# Fitting a Helical Minibinder to a VRR-NUC Domain

A protein surface that mixes nonpolar side chains with charged ones poses a chemical problem: a binder must cover the former without stripping water from the latter and leaving them unpaired. The site considered here, on a VRR-NUC domain-containing protein from *Roseateles*, was of this kind. Its helices presented phenylalanine, leucine and methionine alongside lysine, while neighboring loops added further charges and exposed backbone.

Target sequence: MTDGFENCVCKLLEAEGYWVRRGVRVNLTQDEKRAIGKTSAPRPIVDLVALHFGRNELLALEAKSYADTPGVKLAQMQEEHEVPAGRFKLFTSERYRTVVLERLKQDLIEGGMANAQSTLTLGLLAGKVNQGQSQAIRDLMAARGWLFWSPDDVKAKMAALQD

Starting minibinder, 71 residues: MKEILERLDRKLATGKLTDEDFKQGVSEIRAKLAEIAAAASSSSGSSSSELEDDREQLEFFLFMYEFLYKQ

Computed backbone of the complex, before any changes:
């Protein structure tokens, strides 16, 4: 299920002018691993990293269909009420988010893909949202400054490209 | 329903999706949507809500796979 949805949203991002890499591993330093309390943990992986060179914008995105679940729930996105799930740590743990995203941006700068003025925005691209929660999740994401594509957003973007 | 989607996704992931496999998968999804529409015209509230959720998910994936096929 994941490959089809990721392929889709990658094409949509490319149509909006982004260059997209998948499965980006973030090589935390030992000090950074200590800062998140995980000196022996596997390297964090960001599902998609999208770069818009003309606008000097970076996106760090989690992208999942969620088809085999009831869909994304508001509670899963809230830090105080997060049920542990492998991919929501960027949204529910401020320390994990800060350390991982800062390292990601620095690695991109060192690799010549970004600069100190580049903006970096965290986001979620979701194929399914729990019934009745789409607006609440959208409001939360907007309040935090995080990008959110609901299934309806994804469908609308696909429709715009098919003509 | 899930079997159809998993088959399409697997063949897309392996690069083995032929035009005929795609057309067959789309036809199967459309047949399921027709079944849901027929059931919805005669169902009660809680069954109708479950059918509506199934319909929305199938319509999303049908649209998505047709989009990917054209790319």
């Amino acid at each position: 299920m994941t490959d089809g949805f990721e392929n889709c949203v990658c094409k949509l991002l490319e149509a909006e002018g982004y260059w997209v890499r998948r499965g980006v591993r973030v090589n935390l330093t030992q000090d950074e691993k200590r800062a998140i309390g995980k000196t022996s943990a596997p390297r964090p992986i960001v599902d998609l990293v999208a770069l818009h060179f003309g606008r000097n914008e970076l996106l760090a995105l989690e992208a999942k269909s969620y088809a085999d679940t009831p869909g994304v729930k508001l509670a899963q996105m809230q830090e105080e009420h997060e049920v542990p799930a492998g991919r929501f740590k960027l949204f529910t743990s401020e320390r994990y988010r800060t350390v991982v995203l800062e390292r990601l941006k620095q690695d991109l700068i060192e690799g010549g893909m970004a600069n100190a003025q580049s903006t970096l925005t965290l986001g979620l691209l979701a194929g399914k949202v729990n019934q009745g929660q789409s607006q609440a999740i959208r409001d939360l994401m907007a309040a935090r400054g995080w990008l959110f594509w609901s299934p309806d957003d994804v469908k609308a973007k696909m429709a715009a490209l098919q003509d | 329903m899930k079997e159809i989607l998993e088959r399409l996704d697997r063949k897309l992931a392996t690069g083995k999706l032929t035009d005929e496999d795609f057309k067959q998968g789309v036809s199967e999804i459309r047949a399921k949507l027709a079944e849901i529409a027929a059931a919805a015209s005669s169902s009660s509230g809680s069954s109708s809500s479950e059918l509506e959720d199934d319909r929305e998910q199938l319509e999303f994936f049908l649209f998505m796979y047709e989009f990917l096929y054209k790319q």

Nothing was tested at the bench; all structures and effects on binding were computed predictions.

The binder met the target mainly through helix 3, with some contact from helix 1. Each design was made from, and compared with, the best design up to that point, called the parent.

## The far end of helix 3 and the target's helices

The first design combined Q57Y and F67L. Binder Gln57 had hydrogen-bonded to the backbone of target Ala67, and binder Phe67 had rested against target Cys8, Lys11, Leu12, Met158, Leu161 and Gln162. The interface after these edits was predicted to be far less stable. No reliable bound arrangement emerged, and either the lost amide or the lost ring could have been responsible.

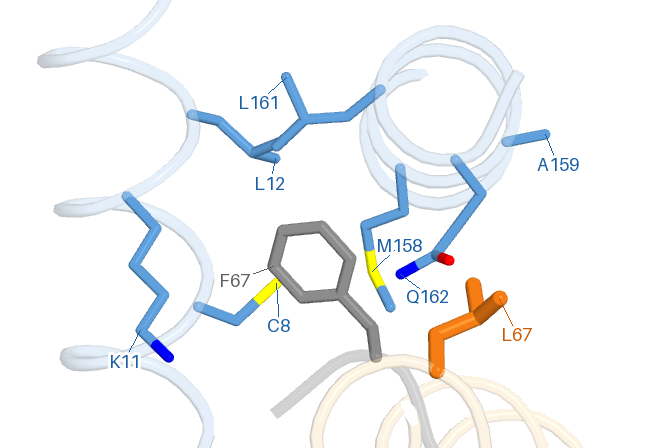
F67L is shown near target Cys8, Leu12 and Met158, with the old side chain gray, the new one orange and target residues blue. Here and below, any dashes link polar atoms that lie close in one sampled model; some don't hold up in repeat predictions, and the text doesn't count them.

F67L was next paired with L68N, replacing a binder leucine that had touched target Gly4, Asn7, Cys8 and Lys11. This variant's modelled grip was far looser than the parent's. Again the binder could not be placed with confidence. Shrinking one nonpolar side chain and making its neighbor polar probably buried too little surface, although the two effects could not be separated.

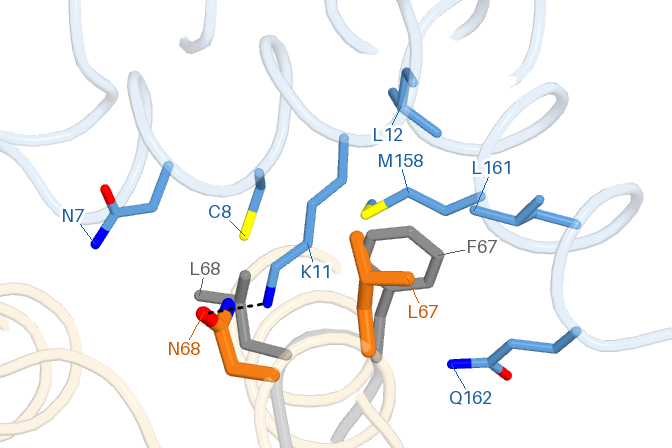
F67L and L68N appear with target Asn7, Cys8, Lys11, Leu12 and Met158.

E66Q removed the charge from binder Glu66, which had only grazed target Gln162. The predicted binding verdict was steady, and the parent was kept. Glutamine made the same marginal contact, suggesting that the charge mattered little there.

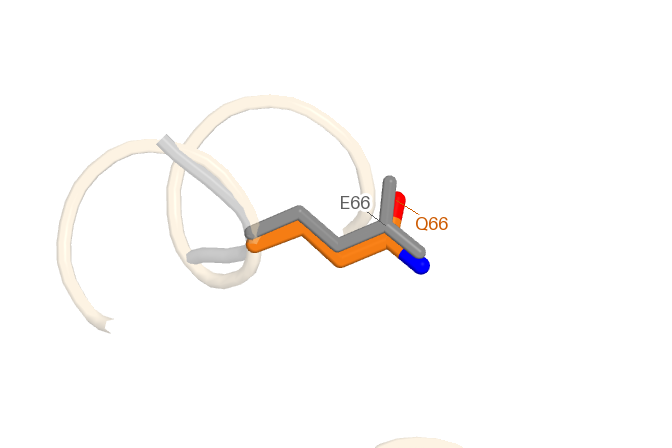
E66Q is shown with no target residue near enough to draw.

M64S shortened binder Met64, which had lain against target Gly4, Phe5, Cys8 and Met158. The computed interface was about as stable as before, and the edit was not retained. Serine reached only target Met158. Binder Leu68 also lost some contact, but binder Phe60 and Phe61 now met target Tyr66, a rearrangement that may have offset the losses.

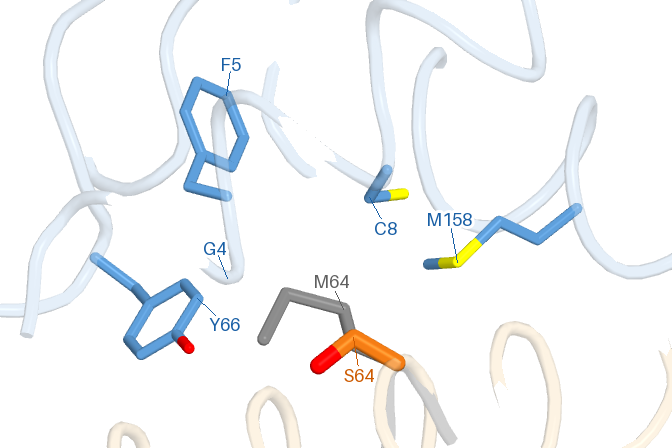
M64S is shown among target Gly4, Phe5, Cys8, Tyr66 and Met158.

## The target's loops and the margins of the site

S49A and E66Y altered opposite ends of helix 3, where binder Ser49 had brushed target Gln131 and binder Glu66 had brushed target Gln162. The variant's predicted grip was tighter, and it became the parent. Both new side chains remained peripheral, but the target's Tyr66 gained a hydrogen bond from binder Asp9 and packing from binder Phe60 and Phe61. Alanine favors helices more than serine does and may have helped seat helix 3, though neither edit was tested alone.

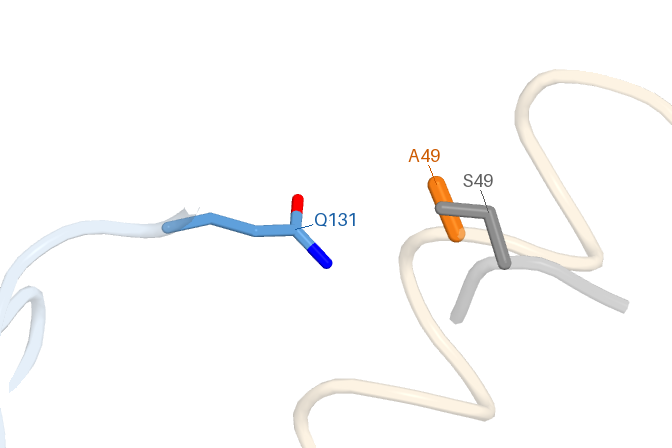
S49A is shown beside target Gln131.

D9T and D53N neutralized two binder aspartates: Asp9, hydrogen-bonded to target Tyr66, and Asp53, salt-bridged to target Lys128. The computed verdict was that binding worsened. Neither replacement held a lasting contact, and binder Phe60, Phe61 and Met64 all left target Tyr66. New hydrogen bonds from binder Gln57 apparently could not make up for these losses.

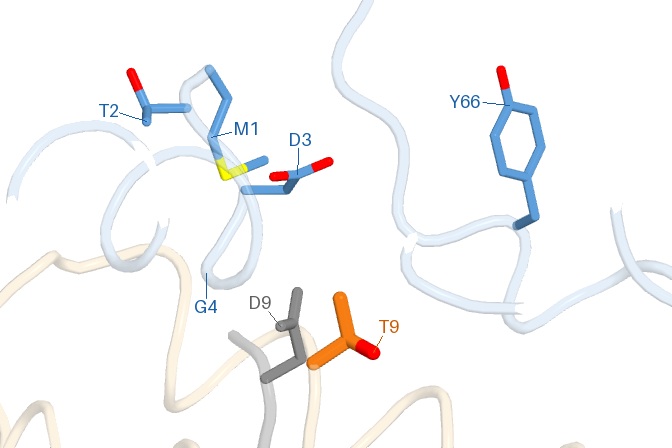
D9T appears with target Asp3, Gly4 and Tyr66.

The next design carried F60K and Y66A. Binder Phe60 had nestled among target Phe5, Tyr66, Gly127, Pro151, Val154, Lys155 and Met158, whereas the binder's Tyr66 had scarcely reached target Gln162. The interface was predicted to be much less stable, and no dependable bound arrangement was found. A charge in a largely nonpolar pocket was the likelier cause, although Y66A may have contributed.

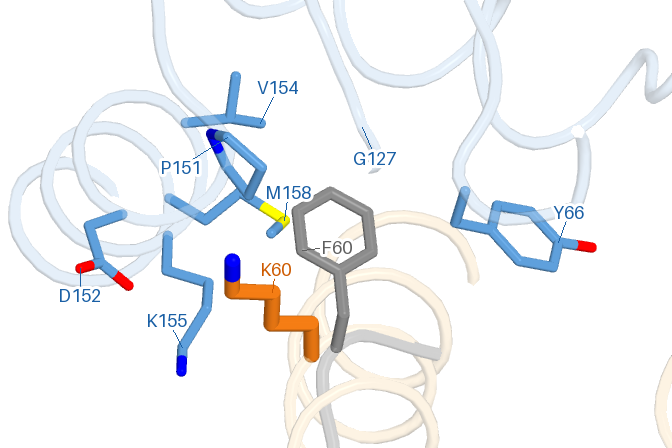
F60K, laid onto the parent's pose, is shown among target Tyr66, Pro151, Val154, Lys155 and Met158.

G25A in helix 2 and L62A in helix 3 changed binder residues that had no persistent target contact. The variant's expected grip was looser than before. Neither alanine engaged the target, and the binder's Tyr66 even gained packing against target Gln162, so the contacts did not explain the result. Leu62 may have supported the binder's own fold.

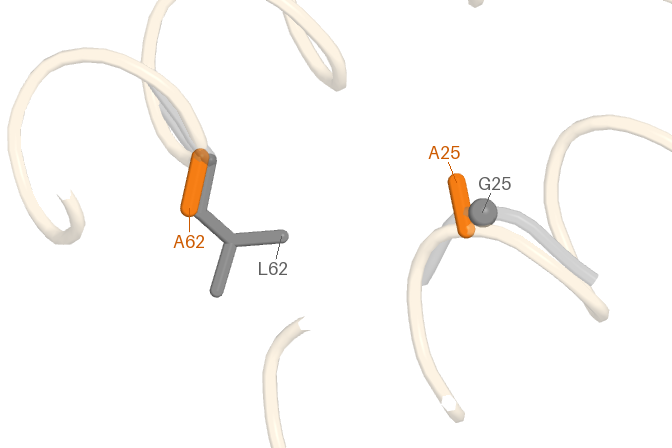
G25A and L62A are shown with no target residue close enough to draw.

L12K and E59W replaced binder Leu12, which had touched target Gly4, and binder Glu59, which had formed a salt bridge with target Lys155. The predicted verdict was sharply worsened binding. Neither new residue held the target, and binder Asp9 lost its hydrogen bond to target Tyr66, while the start of helix 1 picked up contacts. Giving up a nonpolar contact and a charge pair together plausibly shifted the binder.

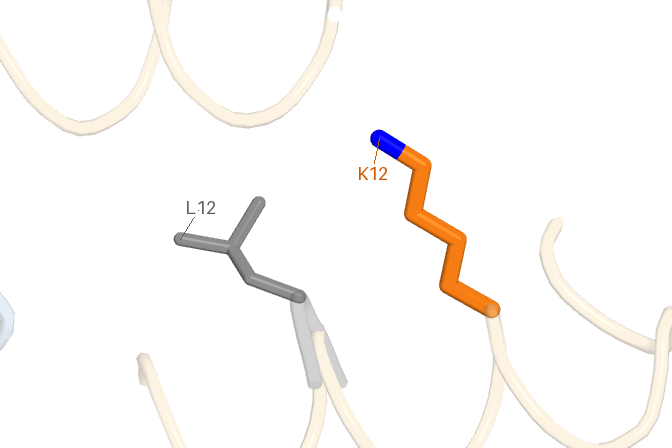
L12K is shown with the parent laid onto the new pose and no target residue close enough to draw.

## Around the target's first helix and Tyr66

F67E put a carboxylate in place of the binder ring that had covered target Cys8, Lys11, Leu12, Met158, Leu161 and Gln162. The modelled interface was far less stable, with no trustworthy placement of the binder. This single edit suggested that the patch needed nonpolar cover, and that nearby target Lys11 could not repay the cost of burying an acid.

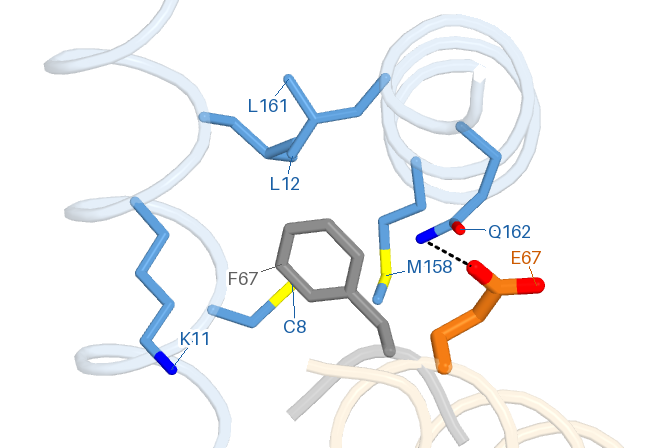
F67E appears with target Cys8, Lys11, Leu12, Met158 and Leu161.

L5G removed the side chain of binder Leu5, which had only skimmed target Tyr66. The variant's computed grip was much looser. Glycine stayed at the margin, while binder Asp9 packed against target Tyr66 but approached the like charge of target Asp3, and binder Gln71 left target Lys11. Because glycine makes helices more flexible, a loosened helix 1 was a reasonable explanation.

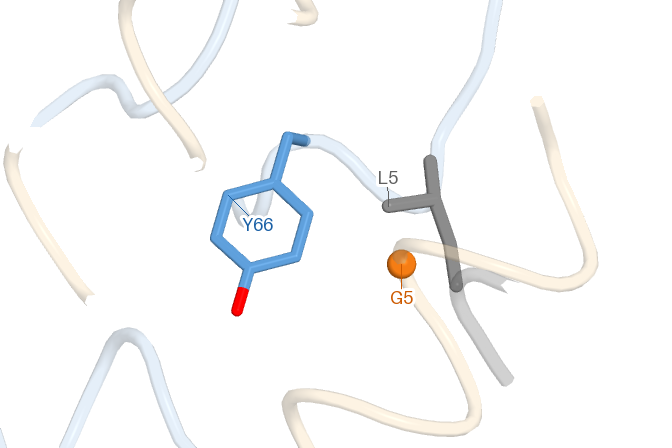
L5G is shown near target Tyr66.

L68M exchanged binder Leu68, which had lain on target Gly4, Asn7, Cys8 and Lys11, for an unbranched side chain. The predicted verdict was greatly improved binding, and this design became the parent. Methionine touched target Asn7, Cys8 and Lys11, while binder Phe67 lost contact with target Cys8 and binder Gln71 with target Lys11. The contacts alone did not account for the gain; flexible methionine may simply have fitted the target helix with less strain.

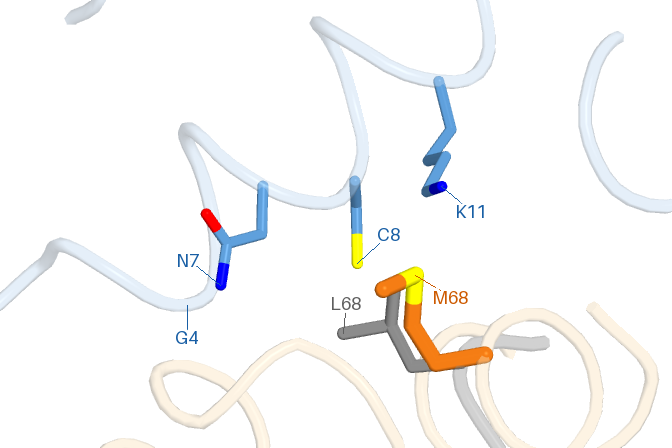
L68M is shown against target Gly4, Asn7, Cys8 and Lys11.

F61L reduced the bulk of binder Phe61, which had leaned on target Tyr66. The interface was predicted to be more stable, and the edit was carried forward. Leucine kept that contact. Binder Ala49 and Glu52 now engaged target Gln131, and binder Asp53 packed against target Lys128, although helix 1 gave up some packing. The smaller side chain may have let helix 3 settle toward that loop.

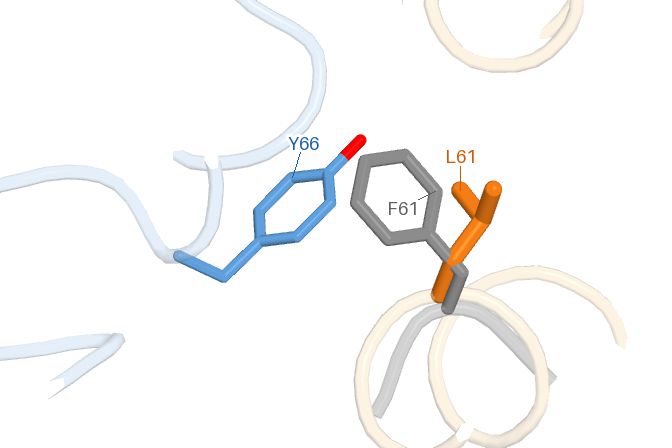
F61L is shown beside target Tyr66.

F60L made the same substitution at binder Phe60, in the pocket running from target Phe5 and Tyr66 to Pro151, Val154 and Met158. The modelled grip was about as tight as before, so the parent stayed. Leucine retained target Phe5, Tyr66, Gly127 and Lys155 but no longer reached Pro151, Val154 or Met158. Together with the earlier lysine design, this suggested that nonpolar character mattered more here than an aromatic ring.

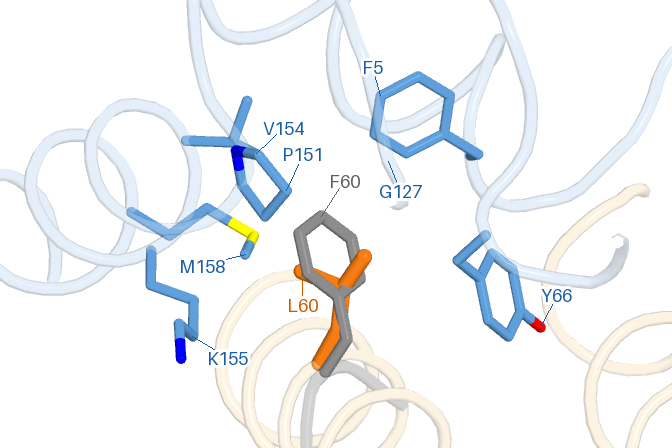
F60L appears among target Phe5, Tyr66, Pro151, Val154 and Met158.

## The Lys128 loop, helix 1 and the central patch

E56K reversed the charge of binder Glu56, a salt-bridge partner of target Lys128. By the computed verdict, binding worsened. The new lysine found no stable partner, and the loop contacts gained with F61L disappeared. Repulsion between the two lysines probably eased this end of helix 3 away from the target.

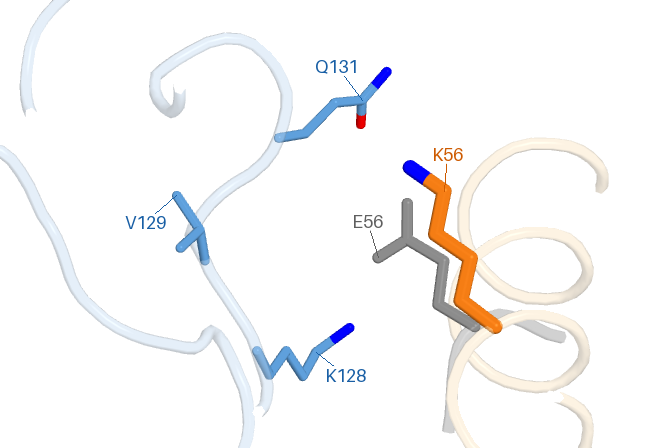
E56K is shown with target Lys128, Val129 and Gln131.

L5W enlarged binder Leu5, still only in glancing contact with target Tyr66. The resulting interface was expected to be less stable. Tryptophan made no more of that contact, and binder Ala13 gained packing on target Asp3, which left the decline unexplained. Since glycine had also fared poorly, leucine's size may have suited the binder's own packing.

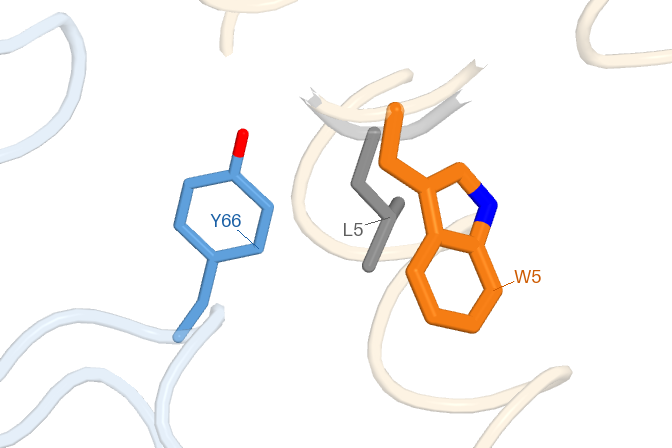
L5W is shown near target Tyr66.

M64F introduced a rigid ring where binder Met64 had touched target Phe5, Cys8, Tyr66 and Met158. The variant's predicted grip was far looser. Phenylalanine kept those partners and added target Val154, yet binder Ala49, Glu52 and Asp53 lost contacts with the target's Lys128 loop. Serine had been tolerated here in an earlier parent, so the likely trouble was excess bulk levering helix 3 out of position.

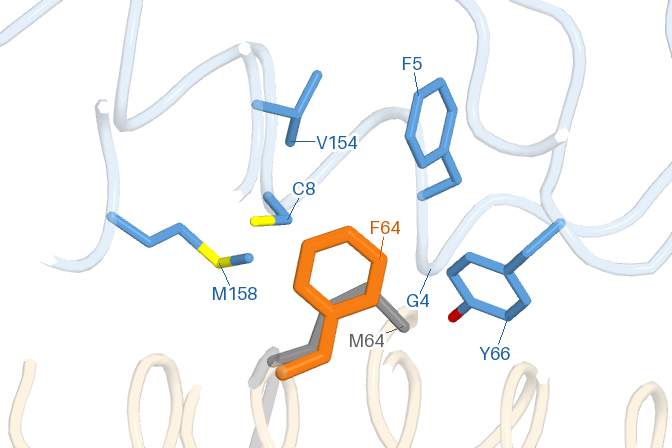
M64F appears among target Phe5, Cys8, Tyr66, Val154 and Met158.

L5M and E56D changed binder Leu5, at the fringe of target Tyr66, and binder Glu56, paired with target Lys128. The modelled verdict was worsened binding. Methionine packed against target Tyr66 and aspartate preserved the salt bridge, but binder Asp9 and Gln57 lost packing, and binder Glu59 lost its bridge to target Lys155. Either edit may have satisfied its own partner at its neighbors' expense.

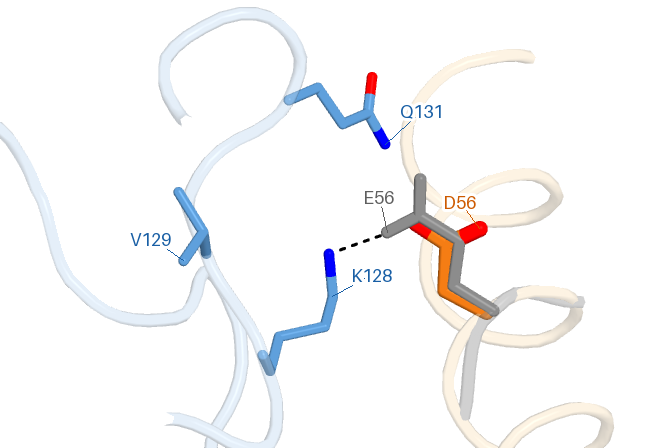
E56D is shown with target Lys128, Val129 and Gln131.

D9L and D53E replaced binder Asp9, which had hydrogen-bonded to target Gly4 and Tyr66 while lying close to target Asp3, and binder Asp53, which had engaged target Lys128 and Gln131. The interface was computed to be far less stable. Leucine made only a backbone hydrogen bond to target Gly4. Glutamate still paired with target Lys128, but binder Glu56 no longer did, and the contacts to target Gln131 were lost. These polar interactions apparently outweighed any relief from repulsion near target Asp3.

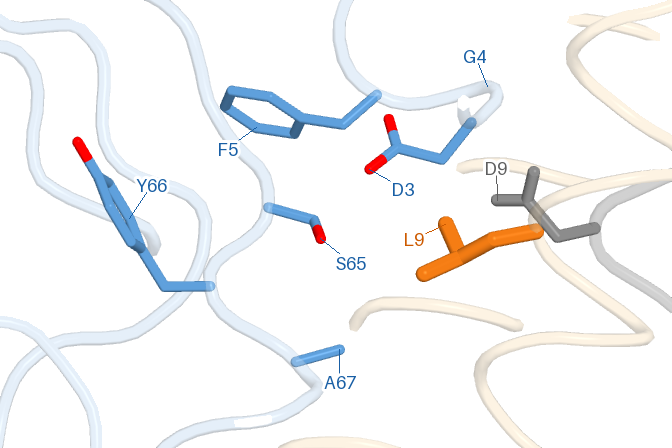
D9L appears with target Asp3, Gly4, Phe5 and Tyr66.

## The interface as a whole

The best design carried S49A, F61L, E66Y and L68M. It was predicted to bind far better than the starting design, and its interface was modelled with confidence.

Final sequence: MKEILERLDRKLATGKLTDEDFKQGVSEIRAKLAEIAAAASSSSGSSSAELEDDREQLEFLLFMYYFMYKQ

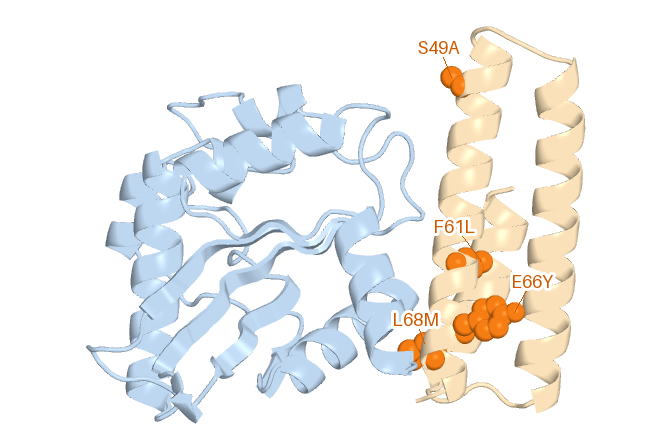
The final complex is shown with the target pale blue, the binder pale orange and side chains that differ from the start as orange spheres.

The predictions favored a nonpolar face on helix 3, formed by binder positions 60, 61, 63, 64, 67 and 68, over the patch around target Phe5, Cys8, Tyr66 and Met158. Phenylalanine was the best residue tried at 67, while 60 accepted phenylalanine or leucine; Phe63 was never varied. Fit appeared to matter more than bulk: leucine was preferred at 61 and methionine at 68, and 64 tolerated methionine or serine but not phenylalanine.

Around that face, the predictions favored acids, with binder Asp53 and Glu56 facing target Lys128, binder Glu59 facing target Lys155, and binder Asp9 hydrogen-bonding to target Gly4 and Tyr66. Of these, only Glu56 was tested alone, and the benefit of binder Ala49 and Tyr66 was likewise seen only as a pair. The predictions argued against placing charge in the nonpolar patch, setting a positive residue opposite target Lys128, or assuming that a residue with little target contact, such as binder Leu5, was free to change.